# Nanobody variants against a doublecortin domain-containing protein

This site on a eukaryotic doublecortin domain-containing protein mixes charged, polar and hydrophobic side chains across helices, strands and loops. A binder has to cover that uneven surface while repaying the cost of stripping water from its charges.

Target sequence: MTCAPKKCGPGGPQIFKTGTEQPPACYFWNIGEKNCDAVKVLIKPSLFRKWDQLLTHLAKSCDGCGSGVRALYSPQGKQYKDLSELTNGLDVVVVPTGCMFEKKKLPVKLSSKLGLPSDY

Starting nanobody: EVQLVESGGGLVQAGGSLRLSCAASGFTISNKEMDWYRQAPGKQRVVVASINSGGVPLYSNSVKGRFTISRDNAKNTVYLQMNSLKPEDTAVYYCAAEDDYYVSQYNDYWGQGTQVTVSS

Predicted starting complex, target first:
């Protein structure tokens, strides 16, 4: 589908373009909540300058993470430590303080989405 | 017709306050992340505050502690309370919804924003 030049009128509802780069959209899953849904976070560069800012935001945004977020992992067990590793579309496992990453105990909706084996 | 209409801007002295409003029509904001962007003369448009559907705010370092984003889902409206305003806050302020990050060239722009001018 292509659009004519700027004079092209909208064919329907429009949302204002922000003028920023398209930030990665990542999906965060609290390993401490068996039945959680993903929390979508747009990794906007002006809002996330340091790793700890992301962890603090996730602690507030994810149910059950109020004691803090200790670490972020891929579903396969790679620990993420830098914002540059978070690319568009990633599913990221959030490990709250007091929890451990356990590959066979991912949230059920995440393991189902990815077709991964689960001890649940 | 989908619209986001910003209001509440104006001329204010440094140290003053303004409250911006963003009224949405044609869609409901309740399940969407809502953002405030600003664009200063000669600069790129940047996000300064966001609020997710669960009501968790996030701020850029330049406005943290001075600005407060909030949402009123019953009124389909997002607010930006701007306190302790500085001349560097002078910009056109724009409201945006989550879908703006998937912008097509066909439907790039919808509103004019609201001008905030902070005099020293």
């Amino acid at each position: 589908m292509t659009c004519a030049p700027k004079k092209c009128g909208p064919g329907g509802p429009q949302i204002f373009k922000t003028g920023t780069e398209q930030p990665p959209a990542c999906y965060f899953w609290n390993i401490g909540e068996k039945n959680c849904d993903a929390v979508k976070v747009l990794i906007k560069p002006s809002l996330f300058r340091k790793w700890d800012q992301l962890l603090t935001h996730l602690a507030k945004s994810c149910d059950g993470c109020g004691s803090g977020v200790r670490a972020l992992y891929s579903p396969q067990g790679k620990q993420y430590k830098d914002l540059s590793e978070l690319t568009n579309g990633l599913d990221v496992v959030v490990v709250p303080t007091g929890c451990m990453f356990e590959k066979k105990k991912l949230p059920v909706k995440l393991s189902s989405k990815l077709g991964l084996p689960s001890d649940y | 017709e989908v619209q986001l209409v910003e209001s509440g801007g104006g001329l204010v002295q440094a140290g003053g306050s303004l409250r911006l409003s963003c009224a949405a029509s044609g869609f409901t904001i309740s399940n969407k992340e809502m953002d405030w962007y600003r664009q200063a003369p000669g600069k790129q448009r940047v996000v300064v505050a966001s609020i997710n559907s669960g009501g968790v705010p996030l701020y850029s370092n330049s406005v943290k502690g001075r600005f407060t984003i909030s949402r009123d889902n019953a009124k389909n409206t997002v607010y930006l309370q701007m306190n302790s305003l500085k001349p560097e806050d002078t910009a056109v302020y724009y409201c945006a919804a989550e879908d703006d990050y998937y912008v097509s060239q066909y439907n790039d722009y919808w509103g004019q924003g609201t001008q905030v001018t902070v005099s020293s």

All structures and outcomes here are computed predictions, not laboratory measurements. Numbering runs sequentially along each chain and follows no antibody scheme. Each step alters nanobody residues in the running best, and its changes are dropped unless stated otherwise.

## Step 1: D35R, L58I, Y109F

Asp35, Leu58 and Tyr109 lie in CDR1, CDR2 and CDR3 respectively. The starting nanobody cannot be placed reliably on the target, so its contacts are unknown. The model suggests that these changes leave affinity lower than before. The variant is also unplaced, so contacts offer no explanation.

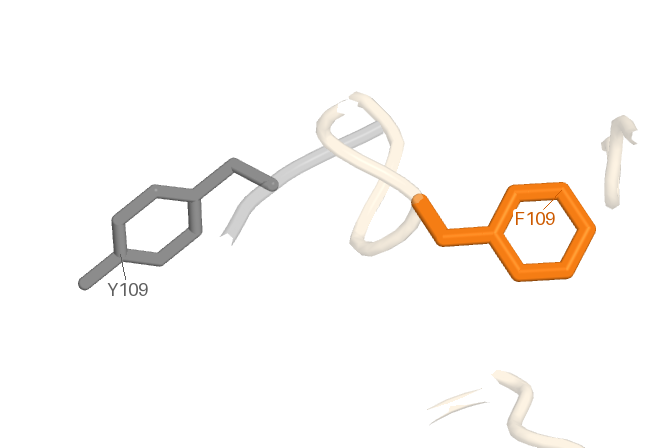
Y109F, with the old side chain gray and the new one orange; target residues, blue in the close-ups, are too distant to appear here. The close-ups each come from a single predicted structure, whose polar contacts are dashed; the description keeps to bonds found in a majority of the models.

## Step 2: D35N, D100Y

These changes remove acids from CDR1 and CDR3, neither with a known partner. Afterward, the nanobody is predicted to bind more loosely. No dependable pose emerges, although losing negative charge may be costly against a lysine-rich target.

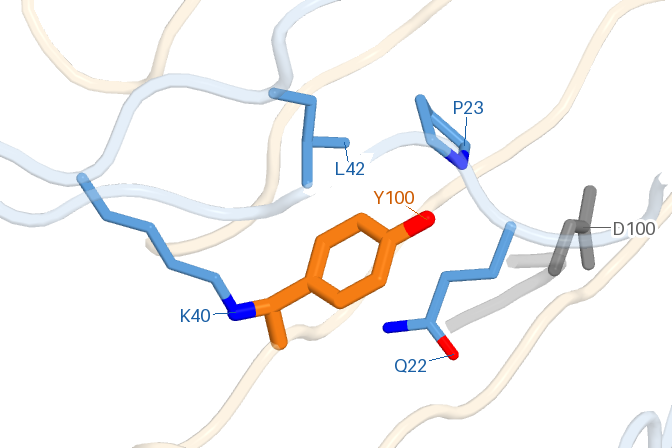
D100Y, with target Gln22, Pro23, Lys40 and Leu42.

## Step 3: E33Y, D100P

Glu33 in CDR1 becomes aromatic, and Asp100 becomes a backbone-restricting proline. In this variant, predicted recognition of the target is poorer. Its placement stays uncertain, so lost charge is again only a possible cause.

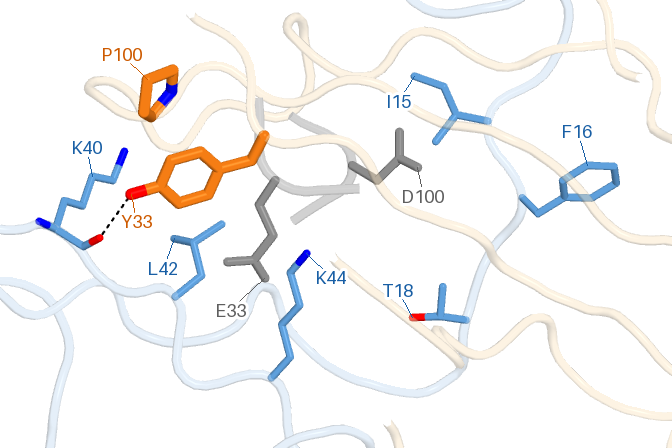
E33Y and D100P, with target Phe16, Lys40, Leu42 and Lys44.

## Step 4: A97Y, Y102M, Y109F

All three positions lie in CDR3, with no established contacts. The model suggests that the changes leave affinity about where it was. Tyr97 now grazes target Pro5 and Phe109 rests on target Cys8, while Met102 finds no lasting partner. These contacts apparently add little.

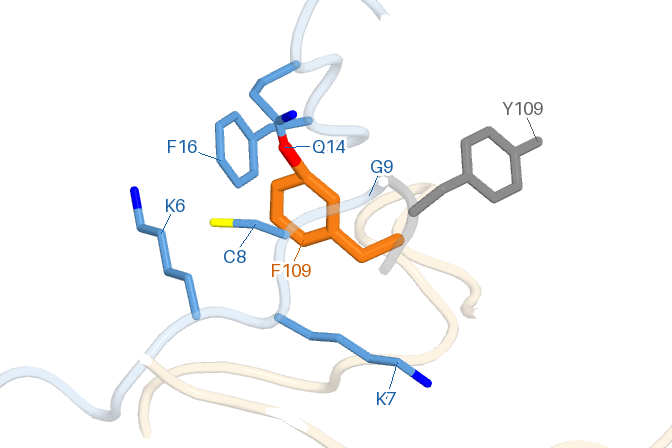
Y109F, with target Lys7, Cys8, Gln14 and Phe16.

## Step 5: S50Y, Y109D

Still on the unplaced starting design, Ser50 in CDR2 gains a ring and Tyr109 trades its ring for an acid. After this, binding is expected to be looser. There is no reliable pose to show why.

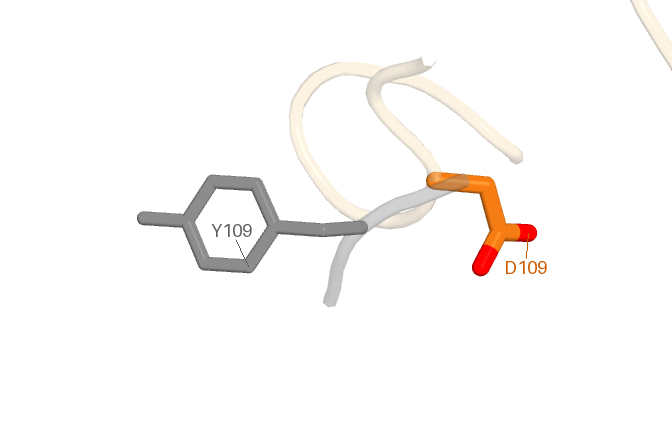
Y109D, with no target residue near enough to draw.

## Step 6: Y101K, V103Y, Y109F

At positions with unknown contacts, CDR3 gains a lysine, has a tyrosine moved along the loop and loses a hydroxyl. Predicted recognition is better, and this variant becomes the running best. Tyr103 lies against target Gln22, whereas Lys101 and Phe109 make no persistent contact. The new ring may help seat the loop, but its effect is not isolated.

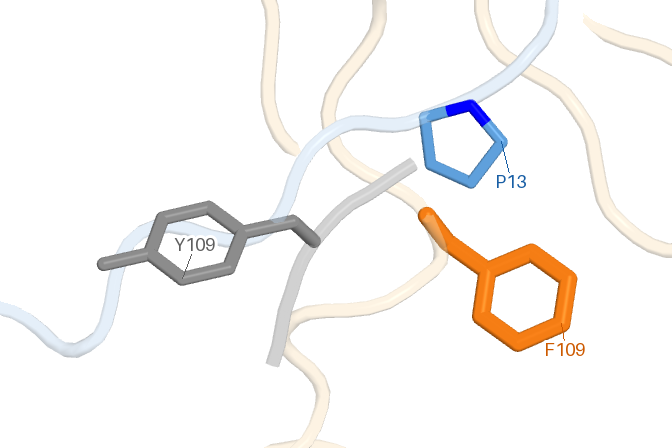
Y109F, with target Pro13.

## Step 7: V56T, Y103M, S104T

Val56 in CDR2 rests on target His57 and Lys60. In CDR3, Tyr103 meets target Gln22, which Ser104 only brushes. The model suggests that the changes leave affinity far lower. The pose becomes uncertain, perhaps because a hydroxyl enters a packed position while CDR3 loses a ring.

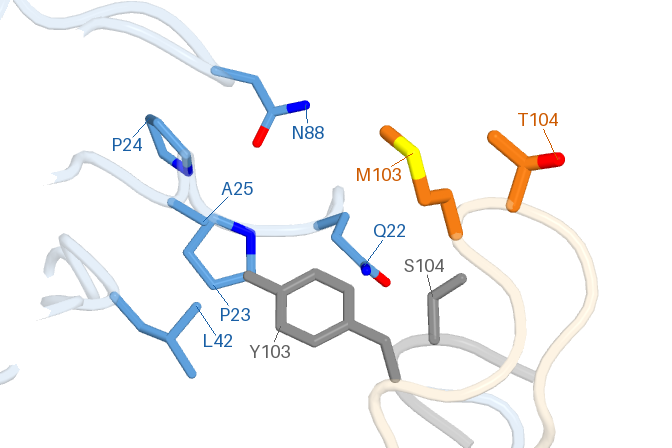
Y103M and S104T, with target Gln22, Pro23, Leu42 and Asn88.

## Step 8: K32Y, D108A

Lys32 in CDR1 has no stable partner, and Asp108 in CDR3 skims target Lys7. After these changes, the nanobody is predicted to bind tighter, and both join the running best.

Neither new residue holds a target contact, so the benefit seems indirect. The pose shifts, bringing nanobody Tyr106 onto target Gln22 and nanobody Tyr103 onto target Tyr27. Framework Asn61 loses its hydrogen bond to target Arg49.

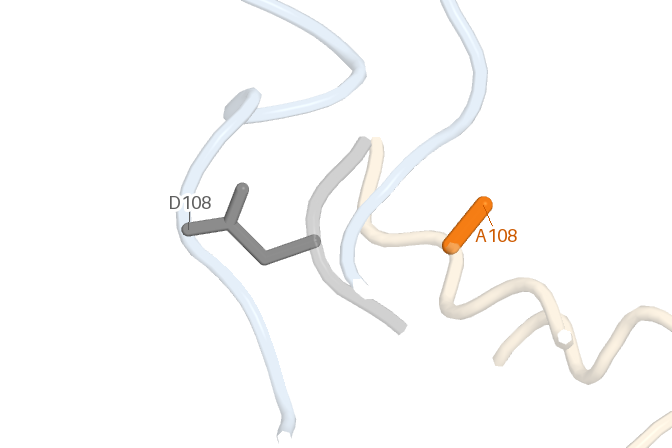
D108A, with no target residue within drawing range.

## Step 9: D35L, N52S, Y59W

Asp35 forms a salt bridge with target Lys44. In CDR2, Asn52 hydrogen-bonds to target Ser61 and Tyr59 grazes target Leu47. Predicted recognition in this variant is far poorer, with no dependable pose. Leucine cannot pair with a charge and serine may be too short for the hydrogen bond, so either loss could contribute.

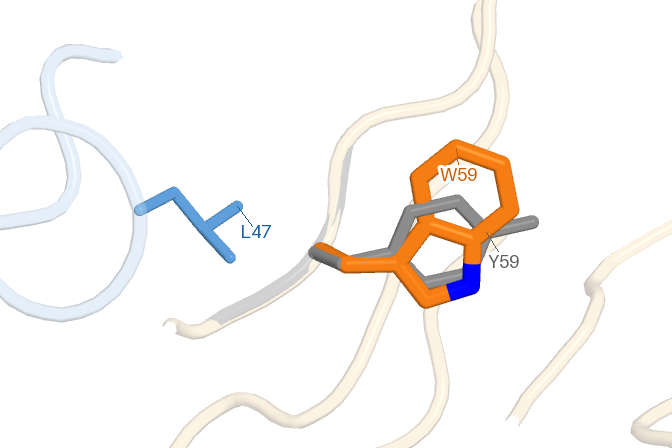
Y59W, with target Leu47.

## Step 10: S50L, D100E, Y103M

Ser50 and Asp100 lightly touch target Leu47 and Lys40 respectively, and Tyr103 rests on target Tyr27. The model suggests that the changes leave affinity much lower.

Leu50 now presses against target Leu47, and Glu100 still only brushes target Lys40. Met103 meets target Tyr27 and Gly89, with a backbone hydrogen bond to the former. However, the nanobody moves, and framework Val47 loses its backbone hydrogen bond to target Ser46. That displacement may outweigh the local gains.

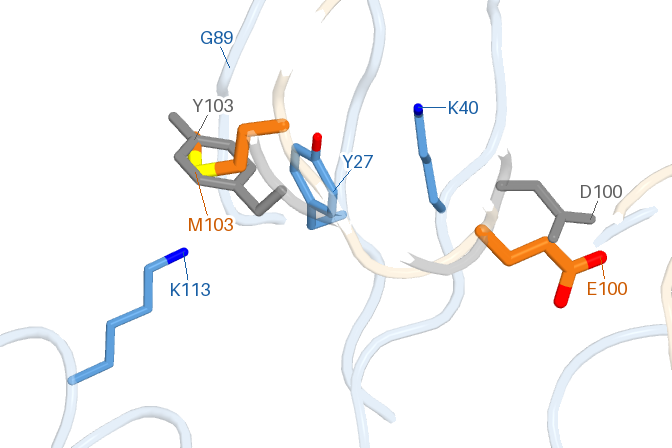
Y103M and D100E, with target Tyr27, Lys40, Gly89 and Lys113.

## Step 11: V56T, L58W, Y103F

Val56 contacts target His57 and Lys60, Leu58 nestles among target Leu47, Phe48 and His57, and Tyr103 meets target Tyr27. After the changes, binding is expected to be far looser. The variant has no settled placement. Tryptophan may overfill the space around position 58, though the other changes could also matter.

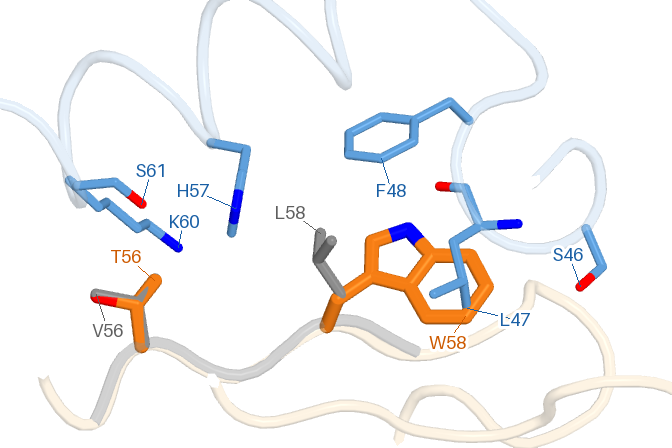
L58W and V56T, with target Leu47, Phe48, His57 and Lys60.

## Step 12: V56T, Y106N

Val56 lies on target His57 and Lys60, and Tyr106 in CDR3 covers target Gln22. In this variant, predicted recognition is much poorer. Thr56 keeps both partners in a shifted pose, while Asn106 merely skims target Ile15 and Phe16. Lost aromatic packing is a plausible cause, but a cost from threonine cannot be excluded.

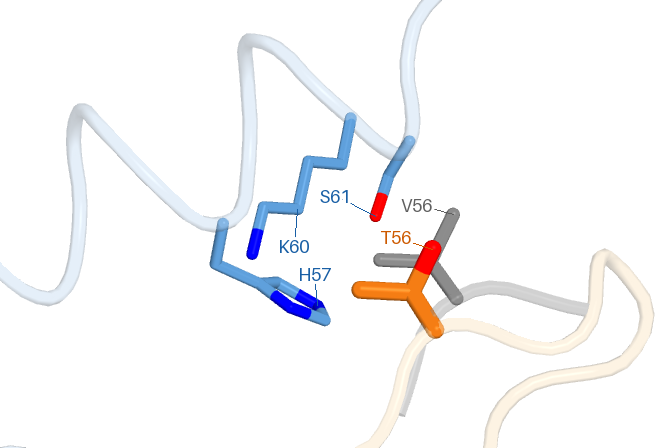
V56T, with target His57, Lys60 and Ser61.

## Step 13: D100I, F109Y

Asp100 brushes target Lys40, and Phe109 now sits against target Cys8. The model suggests that affinity stays roughly where it was. Ile100 still grazes target Lys40 and Tyr109 just reaches target Pro13, which suggests that both positions are peripheral in this pose.

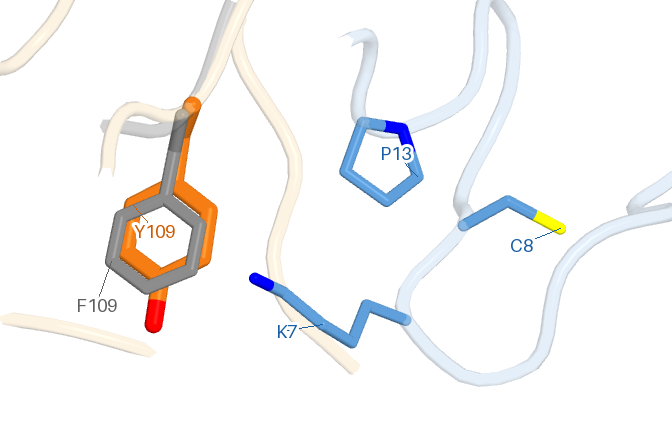
F109Y, with target Lys7, Cys8 and Pro13.

## Step 14: D100Y, Y103F

Asp100, at the edge of target Lys40, gains a ring, while Tyr103, on target Tyr27, loses its hydroxyl. Afterward, the nanobody is predicted to bind far more loosely.

Tyr100 lies against target Gln22, Ala25, Lys40 and Leu42, with a backbone hydrogen bond to Lys40, but Phe103 scarcely reaches target Tyr27 and Lys113. As the nanobody shifts, its Glu33 meets target Leu42, its Asp99 trades a backbone hydrogen bond for a salt bridge with target Lys40, and its Val47 loses the bond to target Ser46. The added contacts may come at the expense of overall fit.

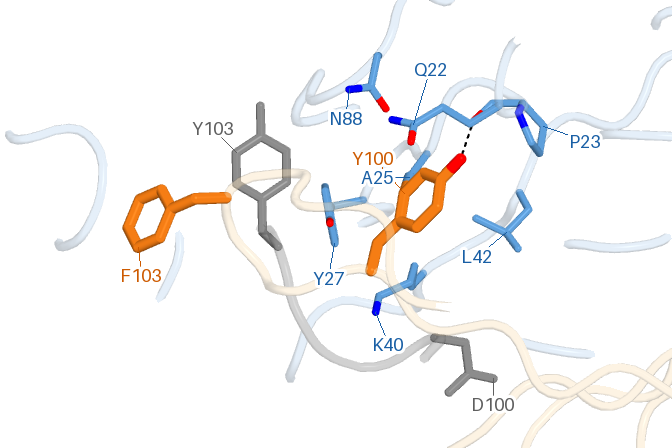
D100Y and Y103F, with target Gln22, Ala25, Tyr27, Lys40 and Leu42.

## Step 15: Y59R, S104V

Tyr59 lightly touches target Leu47, and Ser104 has no regular partner. Predicted recognition in this variant is far poorer, and the pose becomes unreliable. Such sparse contacts do not explain the drop, although added positive charge or a branched side chain in CDR3 might be unfavorable.

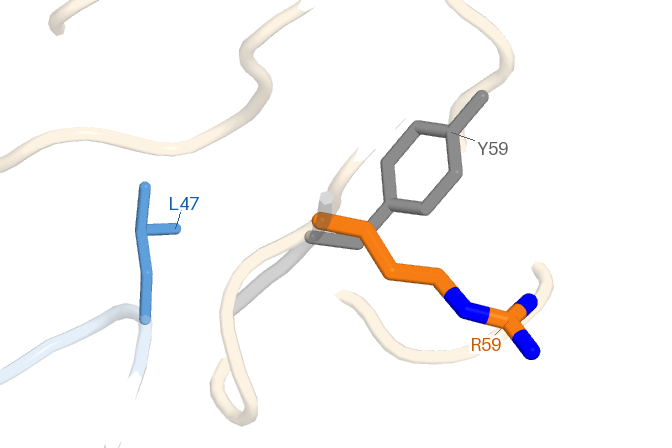
Y59R, with target Leu47.

## Step 16: E33R, P57T, Y103F

Glu33 forms a salt bridge with target Lys44, Pro57 in CDR2 grazes target His57, and Tyr103 rests on target Tyr27. The model suggests that the changes leave affinity far lower. No clear pose remains. Repulsion between Arg33 and target Lys44 is a likely contributor, though not separable from the other changes.

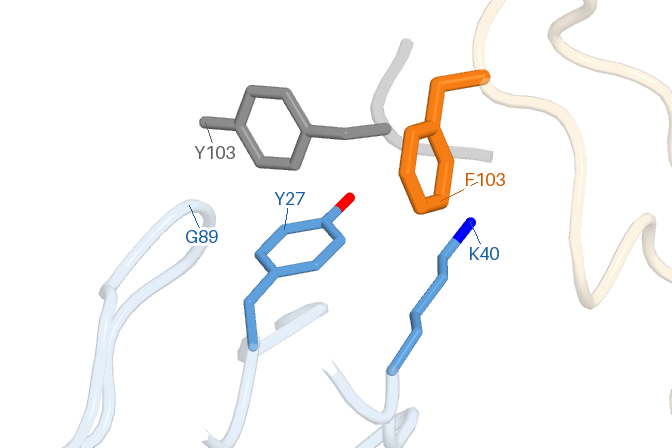
Y103F, with target Tyr27, Lys40 and Gly89.

## Step 17: L58D, Q105M

Leu58 sits among target Leu47, Phe48 and His57, while Gln105 in CDR3 lacks a lasting contact. After these changes, binding is expected to be much looser. The variant cannot be placed reliably, plausibly because burying a carboxylate in a largely hydrophobic patch is costly.

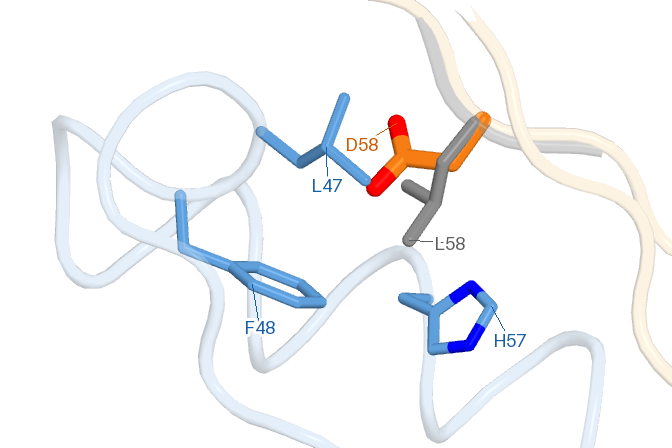
L58D, with target Leu47, Phe48 and His57.

## Step 18: S104M, F109I

Ser104 has no consistent partner, and Phe109 leans on target Cys8. Predicted recognition in this variant is better, and both changes are kept.

In a shifted pose, Met104 rests on target Gly89 and makes a backbone hydrogen bond to target Tyr27, while Ile109 holds no contact. Target Lys40 gains a salt bridge with nanobody Asp99 and a backbone hydrogen bond with nanobody Gln105, and nanobody Tyr106 reaches target Pro23. Together, the changes seem to seat CDR3 more closely against the target's strands.

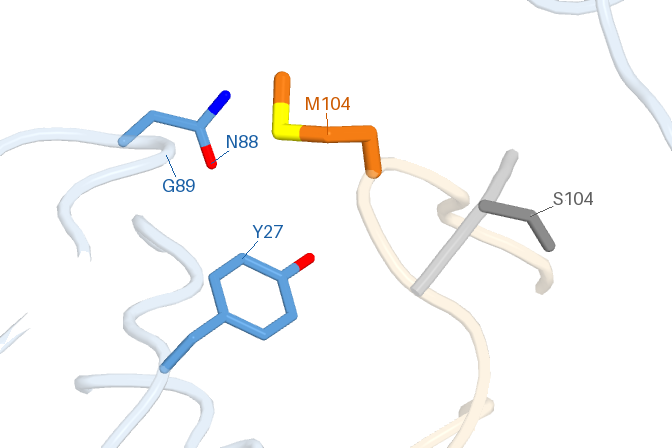
S104M, with target Tyr27, Asn88 and Gly89.

## The resulting design

Best sequence overall: EVQLVESGGGLVQAGGSLRLSCAASGFTISNYEMDWYRQAPGKQRVVVASINSGGVPLYSNSVKGRFTISRDNAKNTVYLQMNSLKPEDTAVYYCAAEDDKYYMQYNAIWGQGTQVTVSS

This design, from step 18, carries K32Y, Y101K, V103Y, S104M, D108A and Y109I relative to the start. It is predicted to bind far better, with a confidently modelled interface.

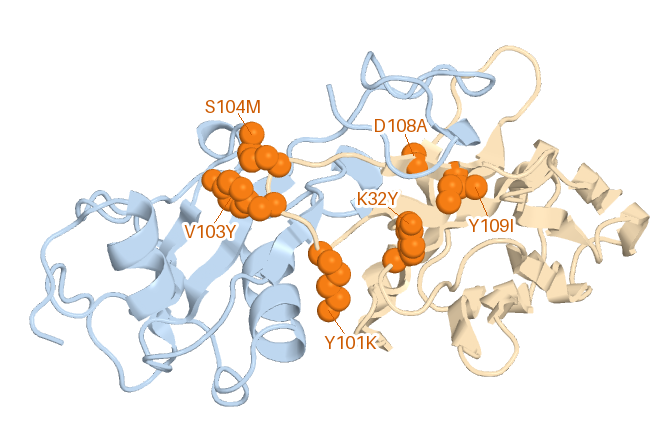
The whole final complex, with the target pale blue, the nanobody pale orange and side chains that differ from the start as orange spheres.

## What this target wants from a binder

The predictions favor acids facing the target's lysines. Nanobody Glu33, Asp35 and Glu98 form salt bridges with target Lys44, and Asp99 pairs with target Lys40.

They also favor moderately sized hydrophobic side chains along the target's helices: nanobody Val47 on target Leu47, Val56 on target His57 and Lys60, and Leu58 among target Leu47, Phe48 and His57. Nanobody Asn52 adds a hydrogen bond to target Ser61.

In CDR3, the favored arrangement puts Tyr103 against target Tyr27 and Lys113, hydrogen-bonding to the latter, with Met104 on target Gly89 and Tyr106 on target Gln22 and Pro23. Backbone hydrogen bonds tie this loop to target Tyr27 and Lys40. Nanobody position 109 appears more tolerant.

No change is tested alone, so individual preferences remain inferences. The predictions argue against removing the CDR1 acids, making position 56 polar, putting charge or bulk at 58, or replacing Tyr103 or Tyr106. They also disfavor extra local packing that shifts the nanobody and breaks the backbone hydrogen bond between its Val47 and target Ser46.